# Fitting a helical minibinder to an acylphosphatase

The surface covered by the binder lay on an acylphosphatase from Negativicutes. It combined a glycine-rich loop, a neighboring helix, an aromatic loop and the end of the chain, offering nonpolar patches among polar and charged groups.

Target sequence: MADLVRYFGTATGRVQGVGFRMFVQQNALELGITGWVKNMDDGTVTMEVQGTQEAIDRLEEVIRQGNYFIKVQSFGLEVRDVIAMERRFDIRY

Starting binder, 88 residues: SEFLKQFSHEEQLEIFKEIADIIEEVVDEYLPDSEEVRDLRNYLRMFRNRNKELMKKIESGEEVPEEELEEMEEVAELMLRMLIQFLQ

Predicted starting complex, target first:
Amino acid sequence: MADLVRYFGTATGRVQGVGFRMFVQQNALELGITGWVKNMDDGTVTMEVQGTQEAIDRLEEVIRQGNYFIKVQSFGLEVRDVIAMERRFDIRY
Amino acid sequence: SEFLKQFSHEEQLEIFKEIADIIEEVVDEYLPDSEEVRDLRNYLRMFRNRNKELMKKIESGEEVPEEELEEMEEVAELMLRMLIQFLQ
């Protein structure tokens, strides 16, 4: 039985207006990760991600890789307390 | 996808353009202005510009790697998922 961990994440770069929140959500859902992702007024994107460490490591790889439209310049993760009974990954507005 | 592999690269880019046209028409007709709708419109604009760029490469005889067409397919899927979410 794998233990859950939770992180707060911040992405900088070309990450707003390029479908990045949906990109994160779709990859998170495929990896069994729960949490949320949100555009910030300063041009960054923040998120909270909860899942196995292995799933979160994979999500980070995918985020840093991006695609032709999504260009992540920096991405940092900070540990947070696990939330019980979280079942969704939501885009917040 | 296996569906798109039956088409030439030029035909695939034409299909991507048609998908973008349909998405934009639905956005224009049915969706109110909002931050998320503006996001999708900006994504459509960038997608169309890239599609034109790839078409010009094919027309000039330049090689377009298969990975770039696969990426365009993935982006089209993401835009369709955005559209579906906004319509619910």

The binder's third helix ran past the target's Gly17, Val18, Gly19, Arg21, Tyr68, Phe69 and Tyr93. Its fourth helix also met Tyr68 and Phe69, along with the target's Met22, Phe23 and Gln26.

Every structure and every verdict on binding here came from computation, not measurement. Each mutant was made from, and compared with, the working design, meaning the best sequence up to that point. All swaps were in the binder.

## 1. Tyr43Ala and Leu78Phe

Together, Tyr43Ala and Leu78Phe were predicted to leave binding about the same, and were not kept. Tyr43 had covered the target's Val18, Gly19 and Phe69, whereas alanine only grazed Phe69. Phe78 retained the target's Phe23 and reached Gly19, giving up Met22 and Gln26. One side chain's growth may have offset the other's shrinkage.

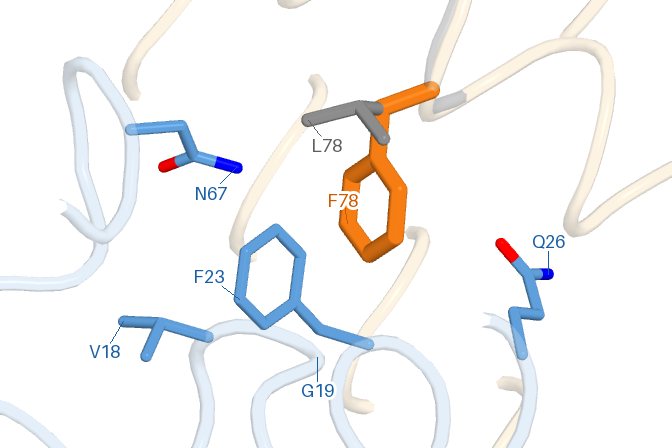
Leu78Phe near target Gly19 and Phe23, with the old binder overlaid on the new pose, the old side chain gray, the new one orange and target residues blue. Throughout, dashed lines are the polar contacts of just the one model drawn; some don't hold up in repeat predictions, and the text doesn't count them.

## 2. Met46Leu and Glu71Tyr

The mutant carrying Met46Leu and Glu71Tyr was predicted to bind more weakly and was dropped. Met46 had rested against the target's Val18 and Phe69, and Glu71 had hydrogen-bonded to the backbone of target Tyr68. The mutant could not be placed reliably, so neither swap could be singled out.

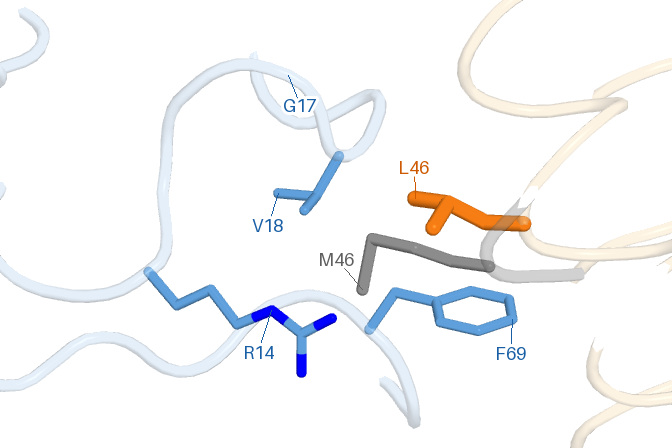
Met46Leu with target Arg14, Val18 and Phe69.

## 3. Ala20Val and Glu35Asp

Ala20Val with Glu35Asp made no clear difference in silico, and the working design stood. Position 20, on the second helix, had no lasting target contact with either side chain. Glu35 had only brushed the target's Asn39, so shortening it sacrificed little, although the pose shifted.

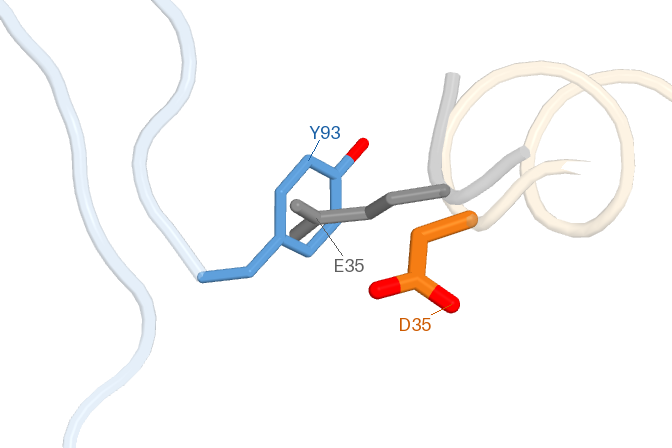
Glu35Asp near target Tyr93, with the old binder overlaid on the new pose.

## 4. Gln85His

Predicted binding held level with Gln85His, which was set aside. Near the end of the fourth helix, glutamine had leaned on the target's Met22. Histidine found no stable partner and the pose moved, suggesting that this contact contributed little.

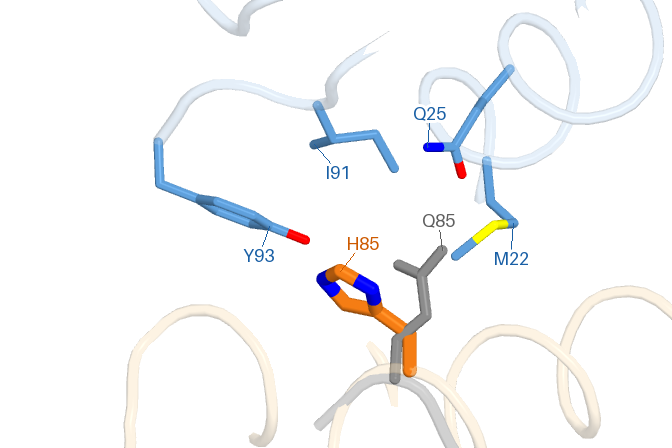
Gln85His with target Met22, Gln25, Ile91 and Tyr93.

## 5. Phe47His

Phe47His underperformed in silico and was discarded. Phe47 had made only glancing contact with the target's Phe69, yet the mutant had no dependable pose. So light a contact did not explain the loss; the nonpolar ring may also have supported the binder's own fold.

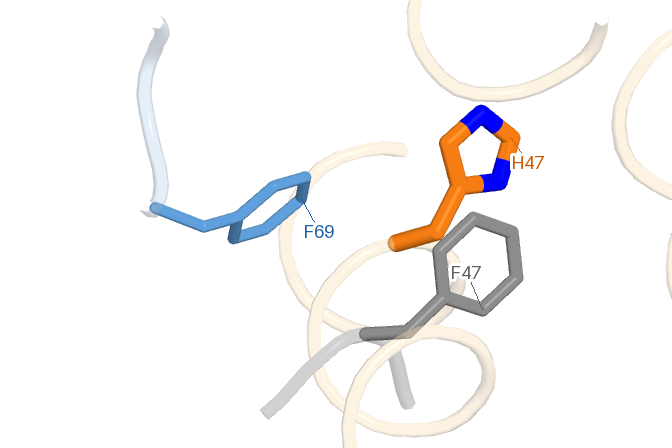
Phe47His beside target Phe69.

## 6. Met46Ile and Gln85Val

Met46Ile and Gln85Val were jointly predicted to diminish binding, so neither was kept. The old side chains had touched the target's Val18 and Phe69, and Met22, respectively; the new contacts were too uncertain to read. Both replacements branch at the beta carbon, which can disfavor a helix and restrict packing.

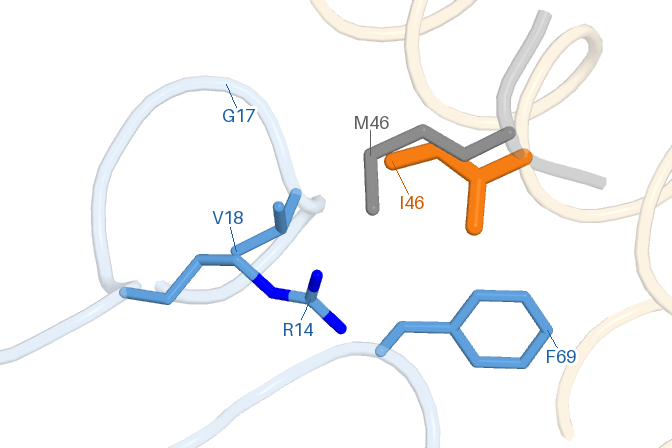
Met46Ile with target Arg14, Val18 and Phe69.

## 7. Glu36Trp

With Glu36Trp, predicted binding was essentially unchanged, as was the working design. Glutamate had lain against the target's Tyr93, and tryptophan lay against Ile91 instead. The large ring apparently just traded one contact for another.

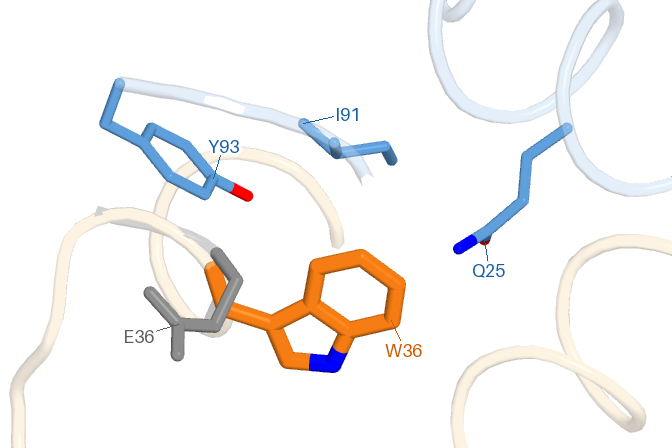
Glu36Trp near target Ile91 and Tyr93, with the old binder overlaid on the new pose.

## 8. Tyr43Leu

The Tyr43Leu mutant was predicted to bind far more tightly and became the working design. Leucine preserved the contacts with the target's Val18 and Phe69 but released Gly19. The binder's Phe47 now settled against Phe69, while its Leu78 lost target Gln26. A compact aliphatic side chain probably fitted this nonpolar patch better than a long ring tipped with a hydroxyl.

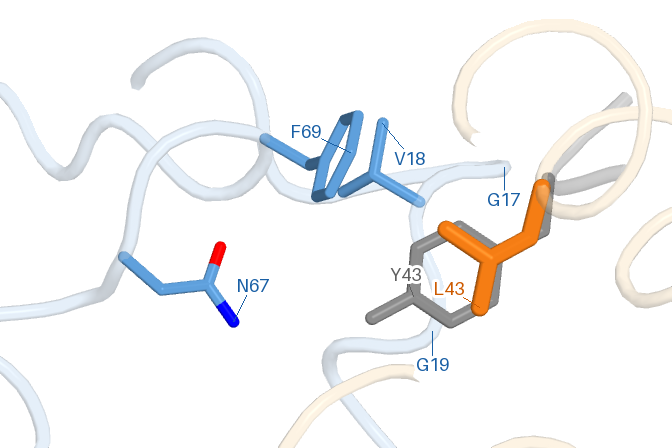
Tyr43Leu with target Val18, Gly19 and Phe69.

## 9. Gln85Phe

Gln85Phe was predicted neither to strengthen nor to weaken binding appreciably, and was not adopted. Glutamine had touched the target's Met22 and hydrogen-bonded to Gln25; phenylalanine lay against Gln25 and Leu29. Elsewhere, the binder's Leu43 exchanged target Val18 for Met22, and Phe47 lost target Phe69. Gains and losses seemed to balance.

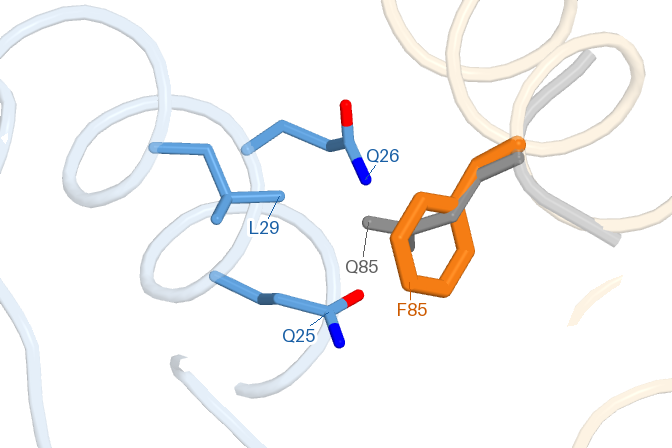
Gln85Phe near target Gln25 and Leu29, with the old binder overlaid on the new pose.

## 10. Glu71Val and Val75Leu

Combining Glu71Val with Val75Leu was predicted to weaken binding sharply, and both were rejected. Glu71 had met the target's Asn67 and Tyr68, with a hydrogen bond to the latter's backbone, and Val75 had met Phe69. In a different pose, Val71 touched target Tyr93 and Leu75 touched Met22. The original pair probably helped hold the fourth helix against the aromatic loop.

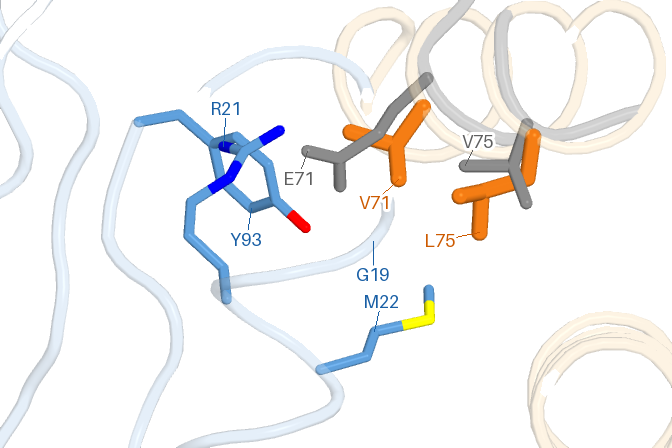
Glu71Val and Val75Leu near target Met22 and Tyr93, with the old binder overlaid on the new pose.

## 11. Glu35Asp and Leu43Ala

The Glu35Asp and Leu43Ala mutant underperformed badly in silico and was dropped. In the working design, Glu35 formed a salt bridge with the target's Arg21, and Leu43 covered Val18 and Phe69. No trustworthy pose emerged. Alanine plausibly left that patch underfilled, with no larger Phe78 to compensate as it may have in mutant 1, but the shortened acid could also have contributed.

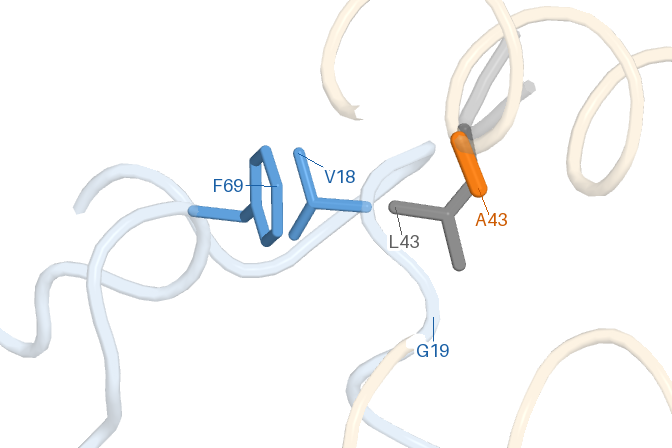
Leu43Ala with target Val18, Gly19 and Phe69.

## 12. Phe47Asn and Glu53Leu

Phe47Asn with Glu53Leu was predicted to bind much more weakly and went no further. The binder adopted another pose, in which position 47 left the target's Phe69 and merely skimmed Met22 and Gln26. Position 53 lost its faint contact with target Tyr68. As with histidine earlier, a more polar residue at 47 accompanied a loss, though here it was not tested alone.

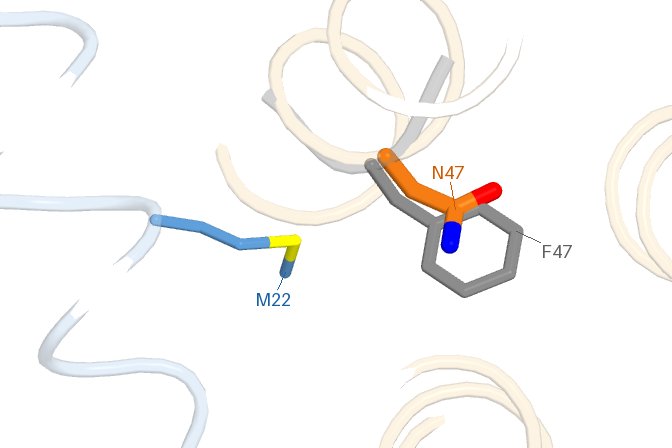
Phe47Asn near target Met22, with the old binder overlaid on the new pose.

## 13. Val75His

On its own, Val75His was predicted to diminish binding greatly, and valine stayed. Histidine still touched the target's Phe69 and added Asn67. However, the binder's Phe47 and Arg50 both lost Phe69, and Glu71 lost Asn67. The larger, polar ring probably crowded its neighbors away from this loop.

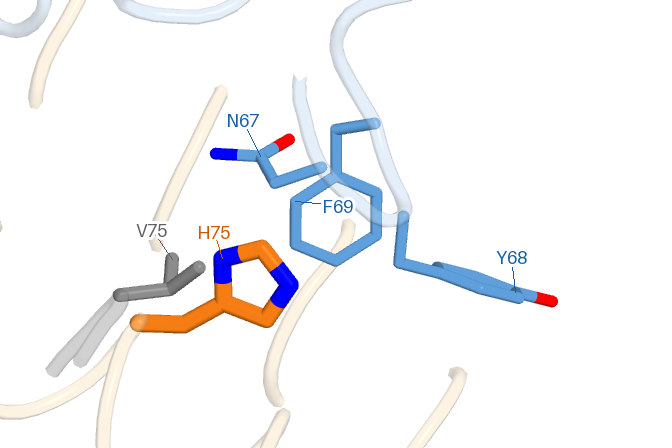
Val75His with target Asn67, Tyr68 and Phe69.

## 14. Glu35Asp and Glu53Lys

Glu35Asp and Glu53Lys together fell far below the working design in silico and were discarded. Asp35 touched the target's Tyr93 instead of pairing with Arg21, and Lys53 lacked glutamate's slight contact with Tyr68. The binder's Leu43 also lost target Val18, and Arg81 its hydrogen bond to target Gln26. Either the shorter acid or the charge reversal could have been responsible.

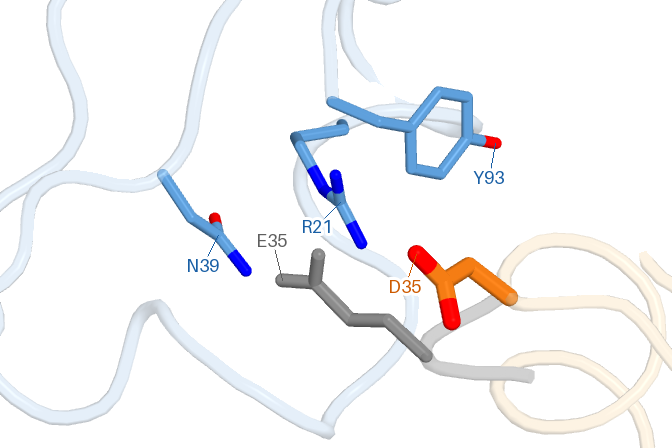
Glu35Asp with target Arg21, Asn39 and Tyr93.

## 15. Glu36Asp and Met46Leu

Glu36Asp with Met46Leu was predicted to boost binding, and both entered the working design. Asp36 kept glutamate's contact with the target's Tyr93, added a hydrogen bond to it, and formed a salt bridge with Arg21 as the binder's Asp39 lost its own. Leu46 retained target Phe69 and exchanged Val18 for Arg14. The shorter acid seemed well placed, but credit belonged to the pair. Leucine's acceptance here suggested that Glu71Tyr had been the liability in mutant 2.

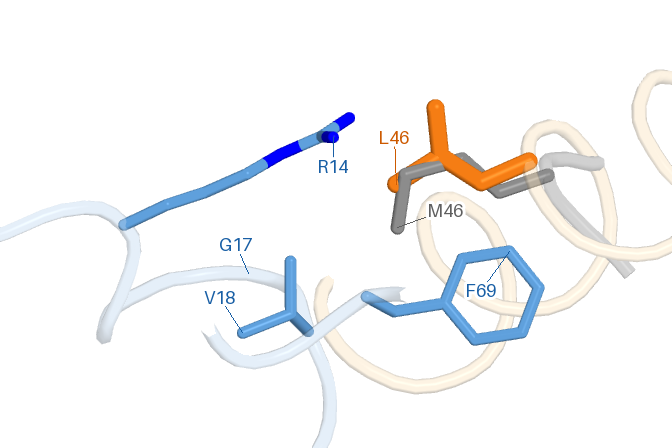
Met46Leu with target Arg14, Val18 and Phe69.

## 16. Leu78Phe and Phe86Leu

Leu78Phe and Phe86Leu were predicted to strengthen binding greatly, and both were carried forward. Position 78 moved from the target's Met22 and Phe23 to Gly19 and Phe23, while Leu86 nestled against Met22, which Phe86 had scarcely reached. The binder's Asp36 also gained Met22, and Asp39 regained its salt bridge with target Arg21. Glycine leaves room for a flat ring to approach the backbone, so the swaps may have been complementary, with one covering Gly19 and the other taking over Met22.

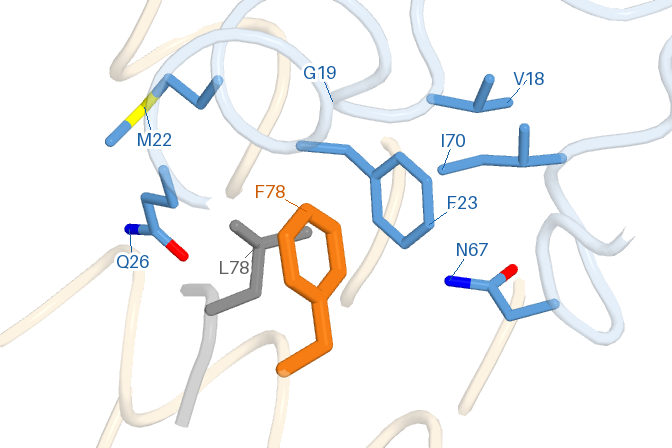
Leu78Phe with target Gly19, Met22 and Phe23.

## 17. Glu35Ser

Glu35Ser performed about as well in silico as the working design, which was retained. Serine replaced the salt bridge to the target's Arg21 with a hydrogen bond and still touched Tyr93. With the binder's Asp36 and Asp39 already pairing with that arginine, the charge at 35 was probably dispensable.

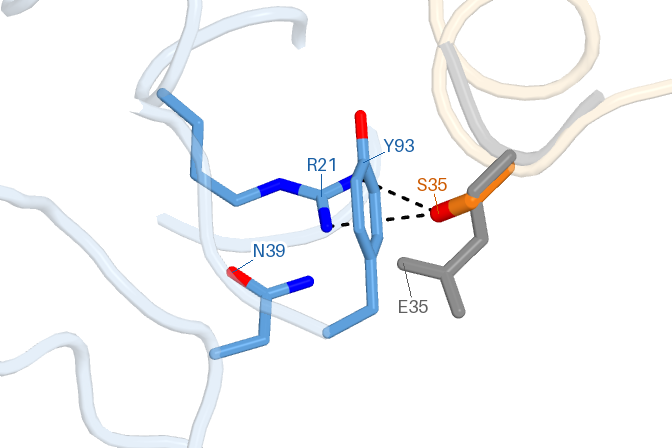
Glu35Ser with target Arg21, Asn39 and Tyr93.

## 18. Leu46Tyr and Leu86Ile

The Leu46Tyr and Leu86Ile mutant was predicted to bind more weakly and was not kept. Tyr46 added the target's Val18 to Arg14 and Phe69, and Ile86 stayed on Met22. The fourth helix gained contacts with target Tyr68, but the binder's Asp36 lost its salt bridge to Arg21. That loss may have outweighed the extra packing.

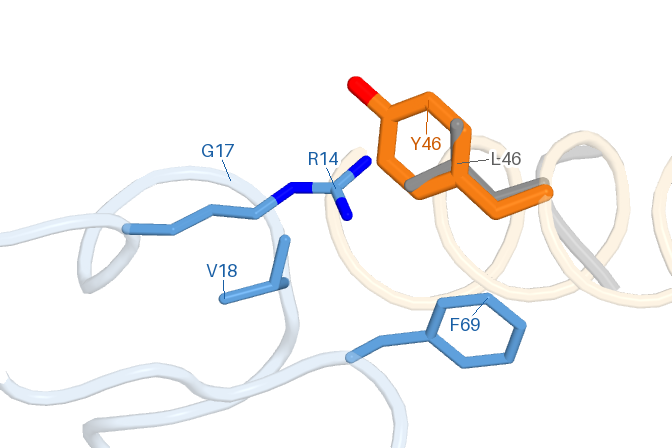
Leu46Tyr with target Arg14, Val18 and Phe69.

## What this target wants from a binder

The best design was mutant 16, carrying Glu36Asp, Tyr43Leu, Met46Leu, Leu78Phe and Phe86Leu. It was predicted to bind far more tightly than the starting binder, with a confidently modelled interface.

Final sequence: SEFLKQFSHEEQLEIFKEIADIIEEVVDEYLPDSEDVRDLRNLLRLFRNRNKELMKKIESGEEVPEEELEEMEEVAEFMLRMLIQLLQ

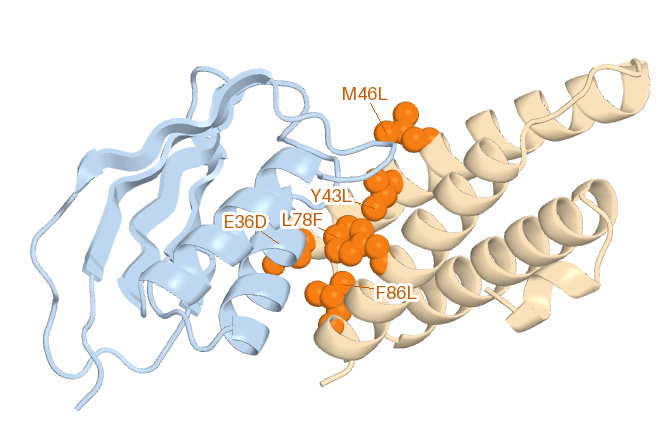
The final complex, with the target pale blue, the binder pale orange and side chains that differ from the start as orange spheres.

The predictions favored well-fitted nonpolar side chains around the target's Phe69: leucine at binder positions 43 and 46, phenylalanine at 47 and valine at 75. Leu43 gave the only gain traceable to a single swap. Over the target's Gly19, Phe23 and Met22, they favored the combination of Phe78 and Leu86, alongside the unchanged Met82.

Around this core, the preferred model placed the binder's Asp36 and Asp39 against target Arg21, and Glu71 beside target Tyr68. Binder Asn42, Arg50 and Arg81 made polar contacts with target Gly17, Tyr68 and Glu30, respectively, but were never varied. Position 85 tolerated histidine or phenylalanine, and 35 tolerated serine once Asp36 was present.

The predictions argued against histidine at 47 or 75 and, less conclusively because the swaps were paired, against losing Glu71 or putting isoleucine or tyrosine at 46. Overall, they favored a close fit around the target's Phe69 and Met22, with acids facing Arg21, over added bulk.